Side-chain replacements in a minibinder against a PAS domain-containing protein

The target was a PAS domain-containing protein from Nitrospinaceae.

Target sequence: MIGPLIPNDTPKSPTPAIPTNASTNVIYADKDLNIQYMNPACEKTLKTLEQYLPVKVDEILGKSIDIFHQNPAHQRKILADHRNLPHQVITQLGPKKIYILVSVIYDNKQDYLGLRLSWSVVTEK

Starting binder: NAPEQESEEEAYAILRIMAHSLRKLARQIANGEGDARELRRRYRRLLRNYRQALRQYRRMLRRMQ

The predicted pose of the binder on its target:
């Protein structure tokens, strides 16, 4: 039997090391497209749009990126082929247009790890 | 903007994803799901990579003190 459970030394989020201002909104998802990290800018921006979300902002971690899409099967198909990446999407969240750039994340040995979704609210009408 | 801060943020996110993946593999192995030999191989590889990434992240944090 392979040995122990996951190490308990997963790092705690260091408050000074995570930017809280003027940063791009970023979401990091695993291979199953479940959200594992949102930067503080993303959390702040989503709070202003919380009424248009299917869940509250503090409930987003662990959820699938599908919660942001009306046609999740289509999105998953595009993202499954890494030749499509980076992939640009313009979509709607409530009254706002959202620009999303999706790119691949690799670990330190270049193994595929998941996806990075950087996004912003489009400010023009 | 501050590329080092973005690099640290991404390094943290990568560690979170790796830790989650390790938990899934450990659960799959414990439950007898799938090919145990393949899952153990993937687990050992990812754990080694995780430990290396964690050391690098800790060095990064020390530089920001």
């Amino acid at each position: 039997m392979i040995g122990p459970l996951i190490p308990n030394d997963t790092p705690k989020s260091p408050t000074p090391a995570i930017p809280t201002n003027a940063s791009t909104n970023v979401i990091y998802a695993d291979k199953d497209l479940n959200i594992q990290y949102m930067n503080p800018a993303c959390e702040k921006t989503l709070k202003t749009l919380e009424q248009y979300l299917p869940v509250k902002v503090d409930e987003i971690l662990g959820k699938s990126i599908d919660i942001f899409h009306q046609n999740p099967a289509h999105q998953r198909k595009i993202l499954a082929d890494h030749r499509n990446l980076p992939h640009q999407v313009i979509t709607q969240l409530g009254p706002k247009k959202i620009y999303i750039l999706v790119s691949v994340i690799y670990d330190n040995k270049q193994d595929y790890l998941g996806l990075r979704l950087s996004w912003s609210v489009v400010t023009e009408k | 903007n501050a590329p080092e801060q973005e690099s640290e943020e991404e390094a943290y996110a990568i560690l979170r994803i790796m830790a989650h993946s390790l938990r899934k593999l450990a659960r799959q192995i414990a439950n007898g799901e799938g090919d145990a030999r393949e899952l153990r191989r993937r687990y050992r590889r990812l754990l080694r990579n995780y430990r290396q990434a964690l050391r690098q992240y800790r060095r990064m944090l020390r530089r920001m003190q």

All structures and outcomes here came from computer predictions, and none was measured in the lab.

1. The first mutant had aspartate in place of the binder's Glu10 and alanine in place of its Lys24, both on helix 1. Glu10 had contacted target Tyr28 and Arg116, and Lys24 had formed a salt bridge with target Asp32. It ranked far lower than the starting design, which remained the incumbent. Asp10 kept both partners, but Ala24 had none and binder His20 lost its hydrogen bond to target Asp30. Losing hold of those target aspartates was a plausible cause.

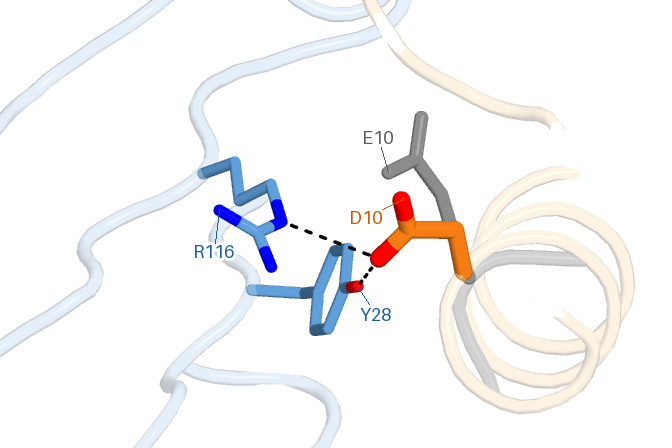
Aspartate in place of Glu10 beside target Tyr28 and Arg116, with the old side chain gray, the new one orange and target residues blue. Each close-up shows one of several predicted models, with close polar atoms joined by dashes; the description keeps to bonds found in a majority of the models.

2. Helix 2 received arginine in place of Tyr43, which had grazed target Pro4, Leu5 and Ile6, and valine in place of Leu54, which had rested on target Pro11. The rank hardly moved, and the incumbent stayed. Arg43 only brushed target Leu5, and the shorter Val54 did the same with target Pro11, suggesting that neither original contact contributed much in this design.

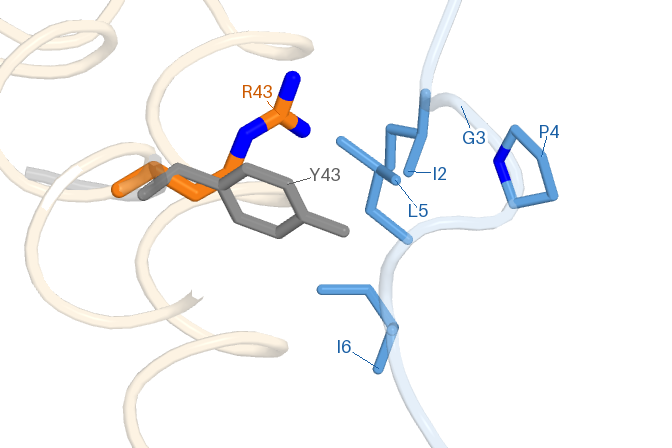
Arginine in place of Tyr43, with target residues Ile2 through Ile6.

3. This mutant combined lysine in place of Arg16, serine in place of Asn49 and threonine in place of Ala53. Arg16 had contacted target Gln36 and Tyr37, Asn49 target Asp107 and Lys109, and Ala53 faintly target Asn108. It ranked higher and became the incumbent. Ser49 hydrogen-bonded to both Asp107 and Asn108 in a target loop, and binder Glu9 gained a hydrogen bond to target Tyr37, while Lys16 and Thr53 touched little. A small hydroxyl may have suited that polar loop, though serine was not tested alone.

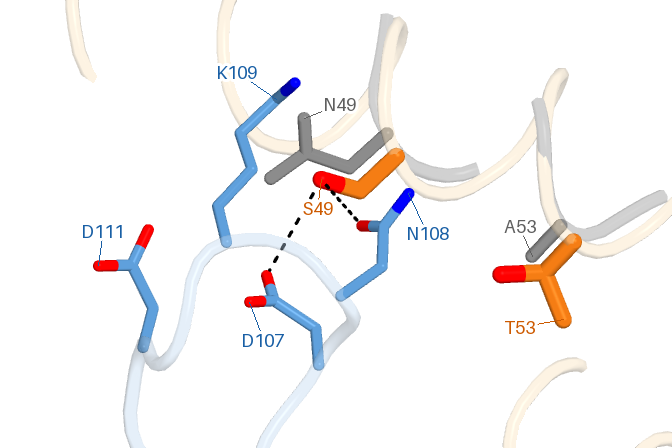
Serine in place of Asn49 and threonine in place of Ala53, by target Asp107, Asn108 and Lys109.

4. Leucine went in place of Glu8, and methionine in place of both Arg45 and Tyr50. Glu8 had skimmed target Pro14, Arg45 had paired with target Asp111 and leaned on target Lys109, and Tyr50 had lain against target Pro7. The mutant ranked far lower. Leu8 reached target Ile18, but the binder shifted, losing the salt bridge, the Pro7 contact and some of its Glu9 contacts with target Tyr37 and Asn39. Any of these losses could have contributed.

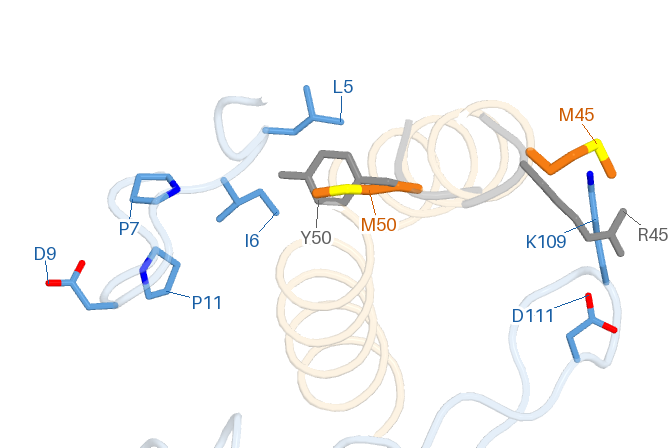
Methionine in place of Arg45 and Tyr50, near target Pro7, Lys109 and Asp111.

5. Helix 1 took arginine in place of Glu10, the partner of target Tyr28 and Arg116, and leucine in place of Ile17, which had touched target Asp30, Gln36 and Leu113. Ranking higher, this mutant took over as the incumbent. Leu17 lay across target strand residues Tyr28, Ala29, Asp30 and Gln36, while Arg10 traded a salt bridge for a like charge near target Arg116. Since that trade looked unfavorable, leucine's differently branched shape was the likelier benefit, although the two were not separated.

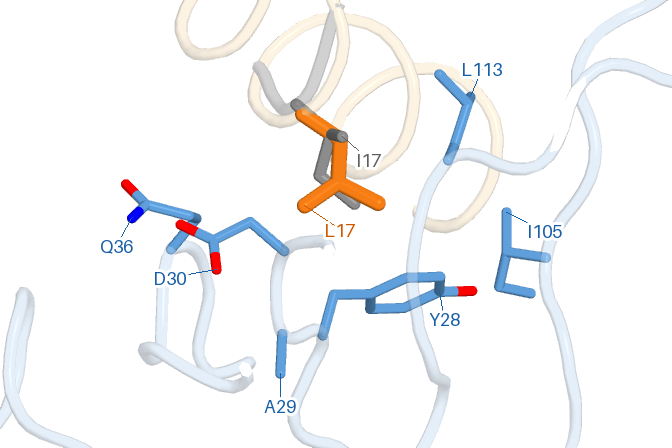
Leucine in place of Ile17, among target Tyr28, Ala29, Asp30 and Gln36.

6. Isoleucine in place of Tyr12 came with arginine in place of His20 and leucine in place of Tyr43. Tyr12 had rested on target Ser13 and Tyr37, His20 had hydrogen-bonded to target Asp30, and Tyr43 now bonded to the backbone of target Leu5 and Ile6. The result ranked far lower. No reliable placement of the binder emerged, so new contacts could not be read. Leucine's lack of a hydrogen-bonding side chain was one possible cause, and the loss of flat rings another.

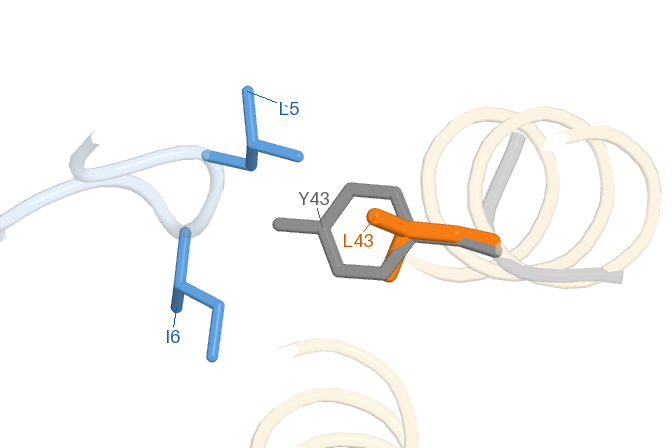
Leucine in place of Tyr43, overlaid on the incumbent's pose by target Leu5 and Ile6.

7. The replacements were aspartate in place of Glu9, threonine in place of Ile14 and tryptophan in place of Tyr43. Glu9 had hydrogen-bonded to target Tyr37 and Asn39, Ile14 had met target Ile105, and Tyr43 had held target Leu5 and Ile6. This combination ranked lower. Asp9, probably too short, lost both hydrogen bonds, and the more polar Thr14 scarcely reached its hydrophobic neighbors. Trp43 kept the backbone bond to target Leu5 but not to Ile6.

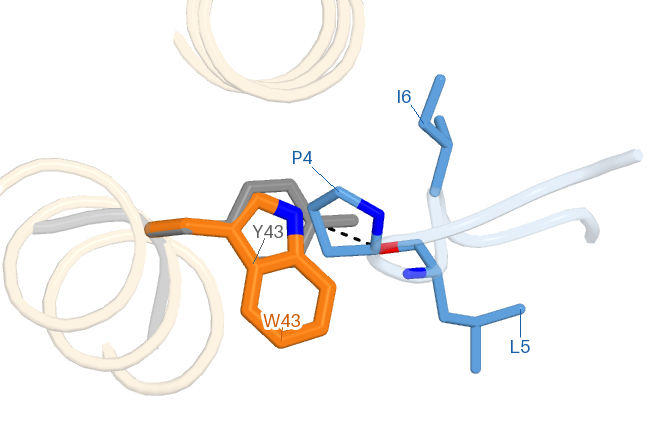
Tryptophan in place of Tyr43, alongside target Pro4, Leu5 and Ile6.

8. Phenylalanine was put in place of both Tyr12, which had touched target Ser13 and Tyr37, and Leu17, which had sat on target Tyr28, Ala29, Asp30 and Gln36. The mutant ranked far lower, with no dependable binding arrangement. A rigid ring may have been too bulky at position 17, though the missing hydroxyl at position 12 could also have mattered.

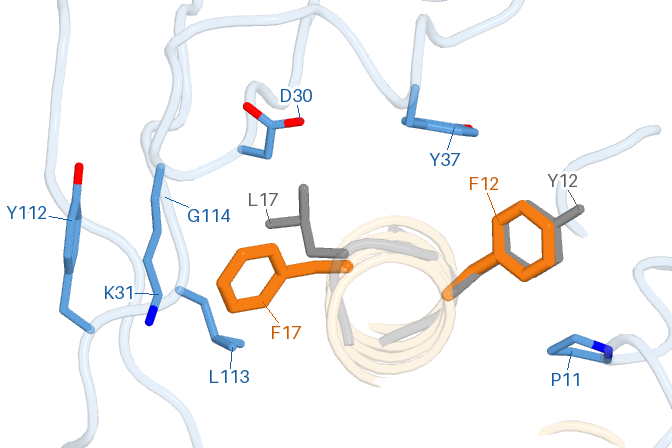
Phenylalanine in place of Leu17 and Tyr12, overlaid on the incumbent's pose near target Asp30, Tyr37 and Leu113.

9. Threonine in place of Gln5, which had just reached target Thr20, accompanied tryptophan in place of Leu17, which had faced the target's strands. The pair ranked far lower, and the binder's position was left uncertain. Because Gln5 had touched so little, crowding at position 17 was the simplest reading, consistent with the phenylalanine mutant.

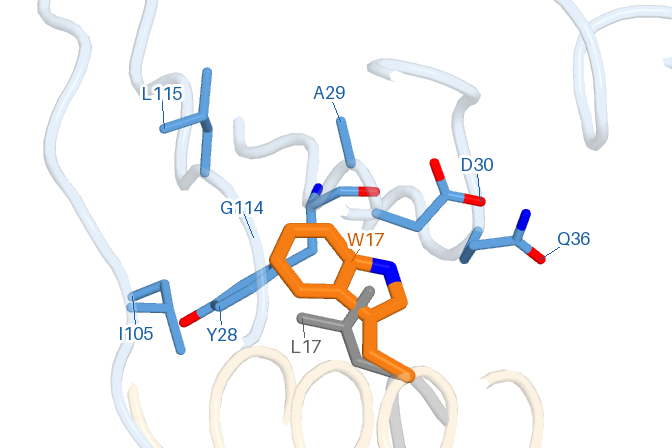
Tryptophan in place of Leu17, overlaid on the incumbent's pose by target Tyr28, Ala29, Asp30 and Gln36.

10. Here proline stood in place of Glu8, which had hydrogen-bonded to target Thr15, and asparagine in place of Arg45, which had contacted target Lys109 and Asp111. A far lower rank followed. Pro8 met target Pro14, Asn45 made no lasting contact, and the binder moved, breaking hydrogen bonds from its Glu9 to target Asn39 and its Ser49 to target Asn108. Proline lacks a backbone amide hydrogen and may have distorted helix 1.

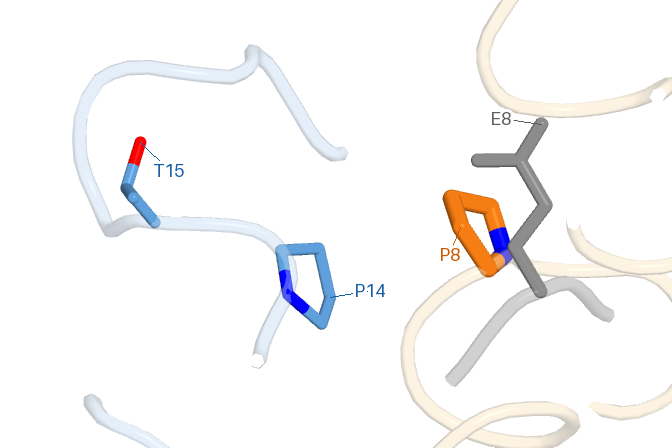
Proline in place of Glu8, next to target Pro14 and Thr15.

11. Helix 2 was given histidine in place of Arg48, whose positive charge had sat near target Lys109, and tryptophan in place of Tyr50, the neighbor of target Pro7. The mutant ranked about level with the incumbent and was not kept. His48 hydrogen-bonded to the lysine, while Trp50 lost the proline contact. The effects may have cancelled, or both may have been small.

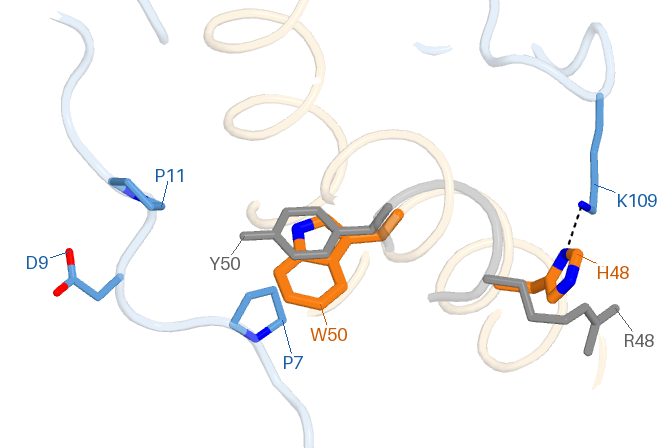
Tryptophan in place of Tyr50 and histidine in place of Arg48, with target Pro7 and Lys109.

12. Glutamate in place of Arg45, the salt-bridge partner of target Asp111, was joined by tyrosine in place of Leu61, which had grazed target Thr15. The rank was essentially unchanged, so the incumbent stayed. The salt bridge disappeared and the binder shifted, bringing its Tyr61 and Tyr12 against target Lys12. Either these contacts compensated or the bridge was dispensable, making it a doubtful explanation for mutants 4 and 10.

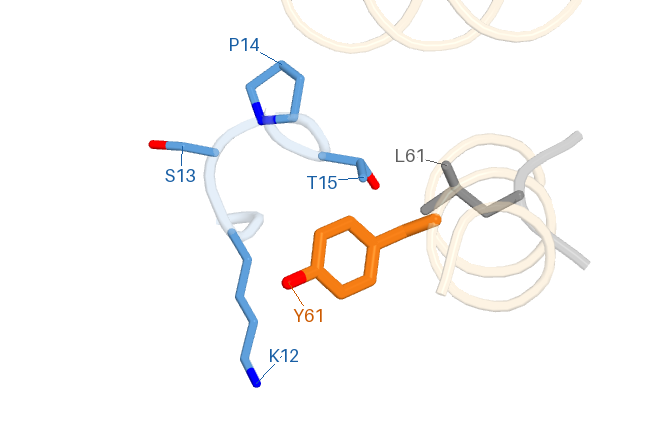
Tyrosine in place of Leu61, beside target residues Lys12 through Thr15.

13. This mutant carried glutamate in place of Ala2, valine in place of Ala13 and asparagine in place of Gln52. Ala2 had lacked a regular partner, Ala13 had nestled against target Tyr28 and Tyr37, and Gln52 had hydrogen-bonded to target Asn108. It ranked far lower. Val13 still touched both tyrosines, but the binder moved, its Glu9 left target Asn39, and the shorter Asn52 lost the hydrogen bond. Valine's extra bulk may have wedged helix 1 away.

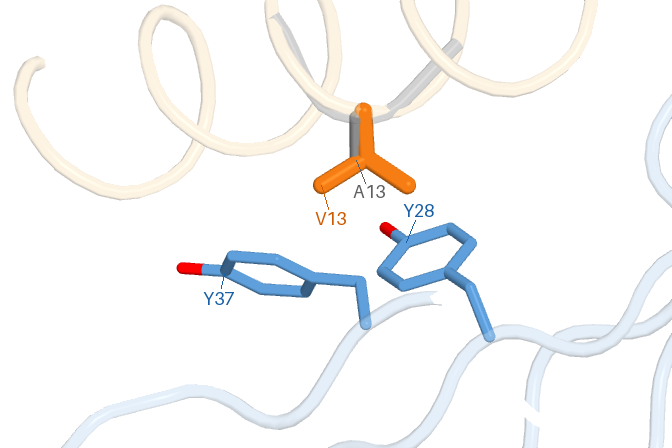
Valine in place of Ala13 at target Tyr28 and Tyr37, with the old binder overlaid on the new pose.

14. Leucine in place of Glu8 was tested with methionine in place of Leu22 and valine in place of Tyr57. Glu8 had bonded to target Thr15, Leu22 had touched nothing consistently, and Tyr57 had lain on target Pro11. The mutant ranked far lower and could not be positioned reliably. Losing a polar bond and an aromatic contact along the same target loop was a possible cause.

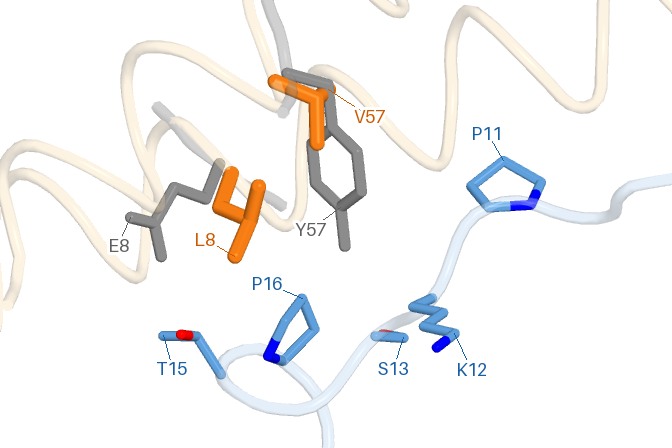
Valine in place of Tyr57 and leucine in place of Glu8, overlaid on the incumbent's pose near target Pro11 and Thr15.

15. Valine went in place of Ala13, which had faced target Tyr28 and Tyr37, along with lysine in place of Ala30 and leucine in place of Met64, neither previously in steady contact. This set ranked lower. Lys30 and Leu64 touched little and Val13 kept both tyrosines, but binder Glu9 again lost target Asn39, and binder Leu17 lost target Tyr28. Seeing the same Glu9 loss with different companion replacements strengthened the case against valine.

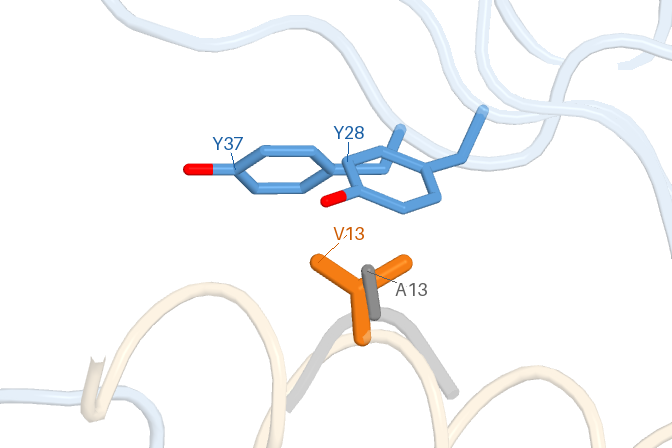
Valine in place of Ala13, against target Tyr28 and Tyr37.

16. Asparagine in place of Leu15 was paired with proline in place of Tyr57. Both old residues had touched target Pro11, the leucine only lightly. The mutant ranked lower. Neither new residue held on to the target, and the binder shifted, gaining contacts elsewhere that evidently did not compensate. Uncovering target Pro11, or kinking helix 2 with proline, could have been responsible.

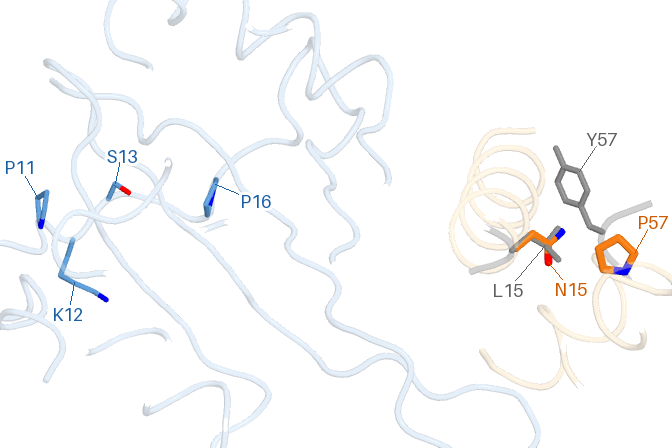
Proline in place of Tyr57 and asparagine in place of Leu15, near target Pro11, Lys12 and Ser13.

The best design overall was mutant 5, which ranked higher than the start and carried Arg10, Lys16, Leu17, Ser49 and Thr53.

Final binder: NAPEQESEERAYAILKLMAHSLRKLARQIANGEGDARELRRRYRRLLRSYRQTLRQYRRMLRRMQ

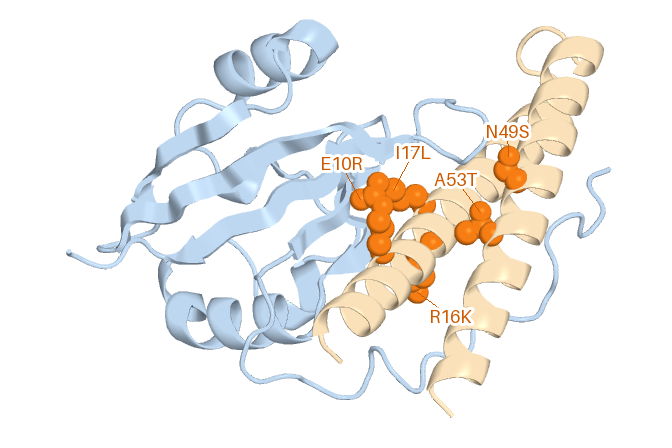
The final complex, with the target pale blue, the binder pale orange and side chains that differ from the start as orange spheres.

The predictions favored a first helix fitted closely to the target's strands. That meant a small alanine at binder position 13 against target Tyr28 and Tyr37, leucine at 17, tyrosine at 12, and hydrophobic residues at 14 and 18 for target Ile105 and Leu113. Polar side chains flanked this patch: glutamates at 8 and 9 for target Thr15, Tyr37 and Asn39, histidine at 20 for target Asp30, and lysine at 24 for target Asp32. Every mutant that loosened binder Glu9 from target Asn39 ranked lower.

On helix 2, the predictions favored hydrogen-bonding Ser49 and Gln52 at target Asn108, and tyrosines at 43 and 57 for target Leu5, Ile6 and Pro11, while positions 45, 48 and 50 seemed more tolerant. They disfavored aromatic rings at 17, valine at 13, a shorter acid at 9, removal of Glu8 and proline in either helix. Since replacements always came in groups, each of these preferences remained an inference.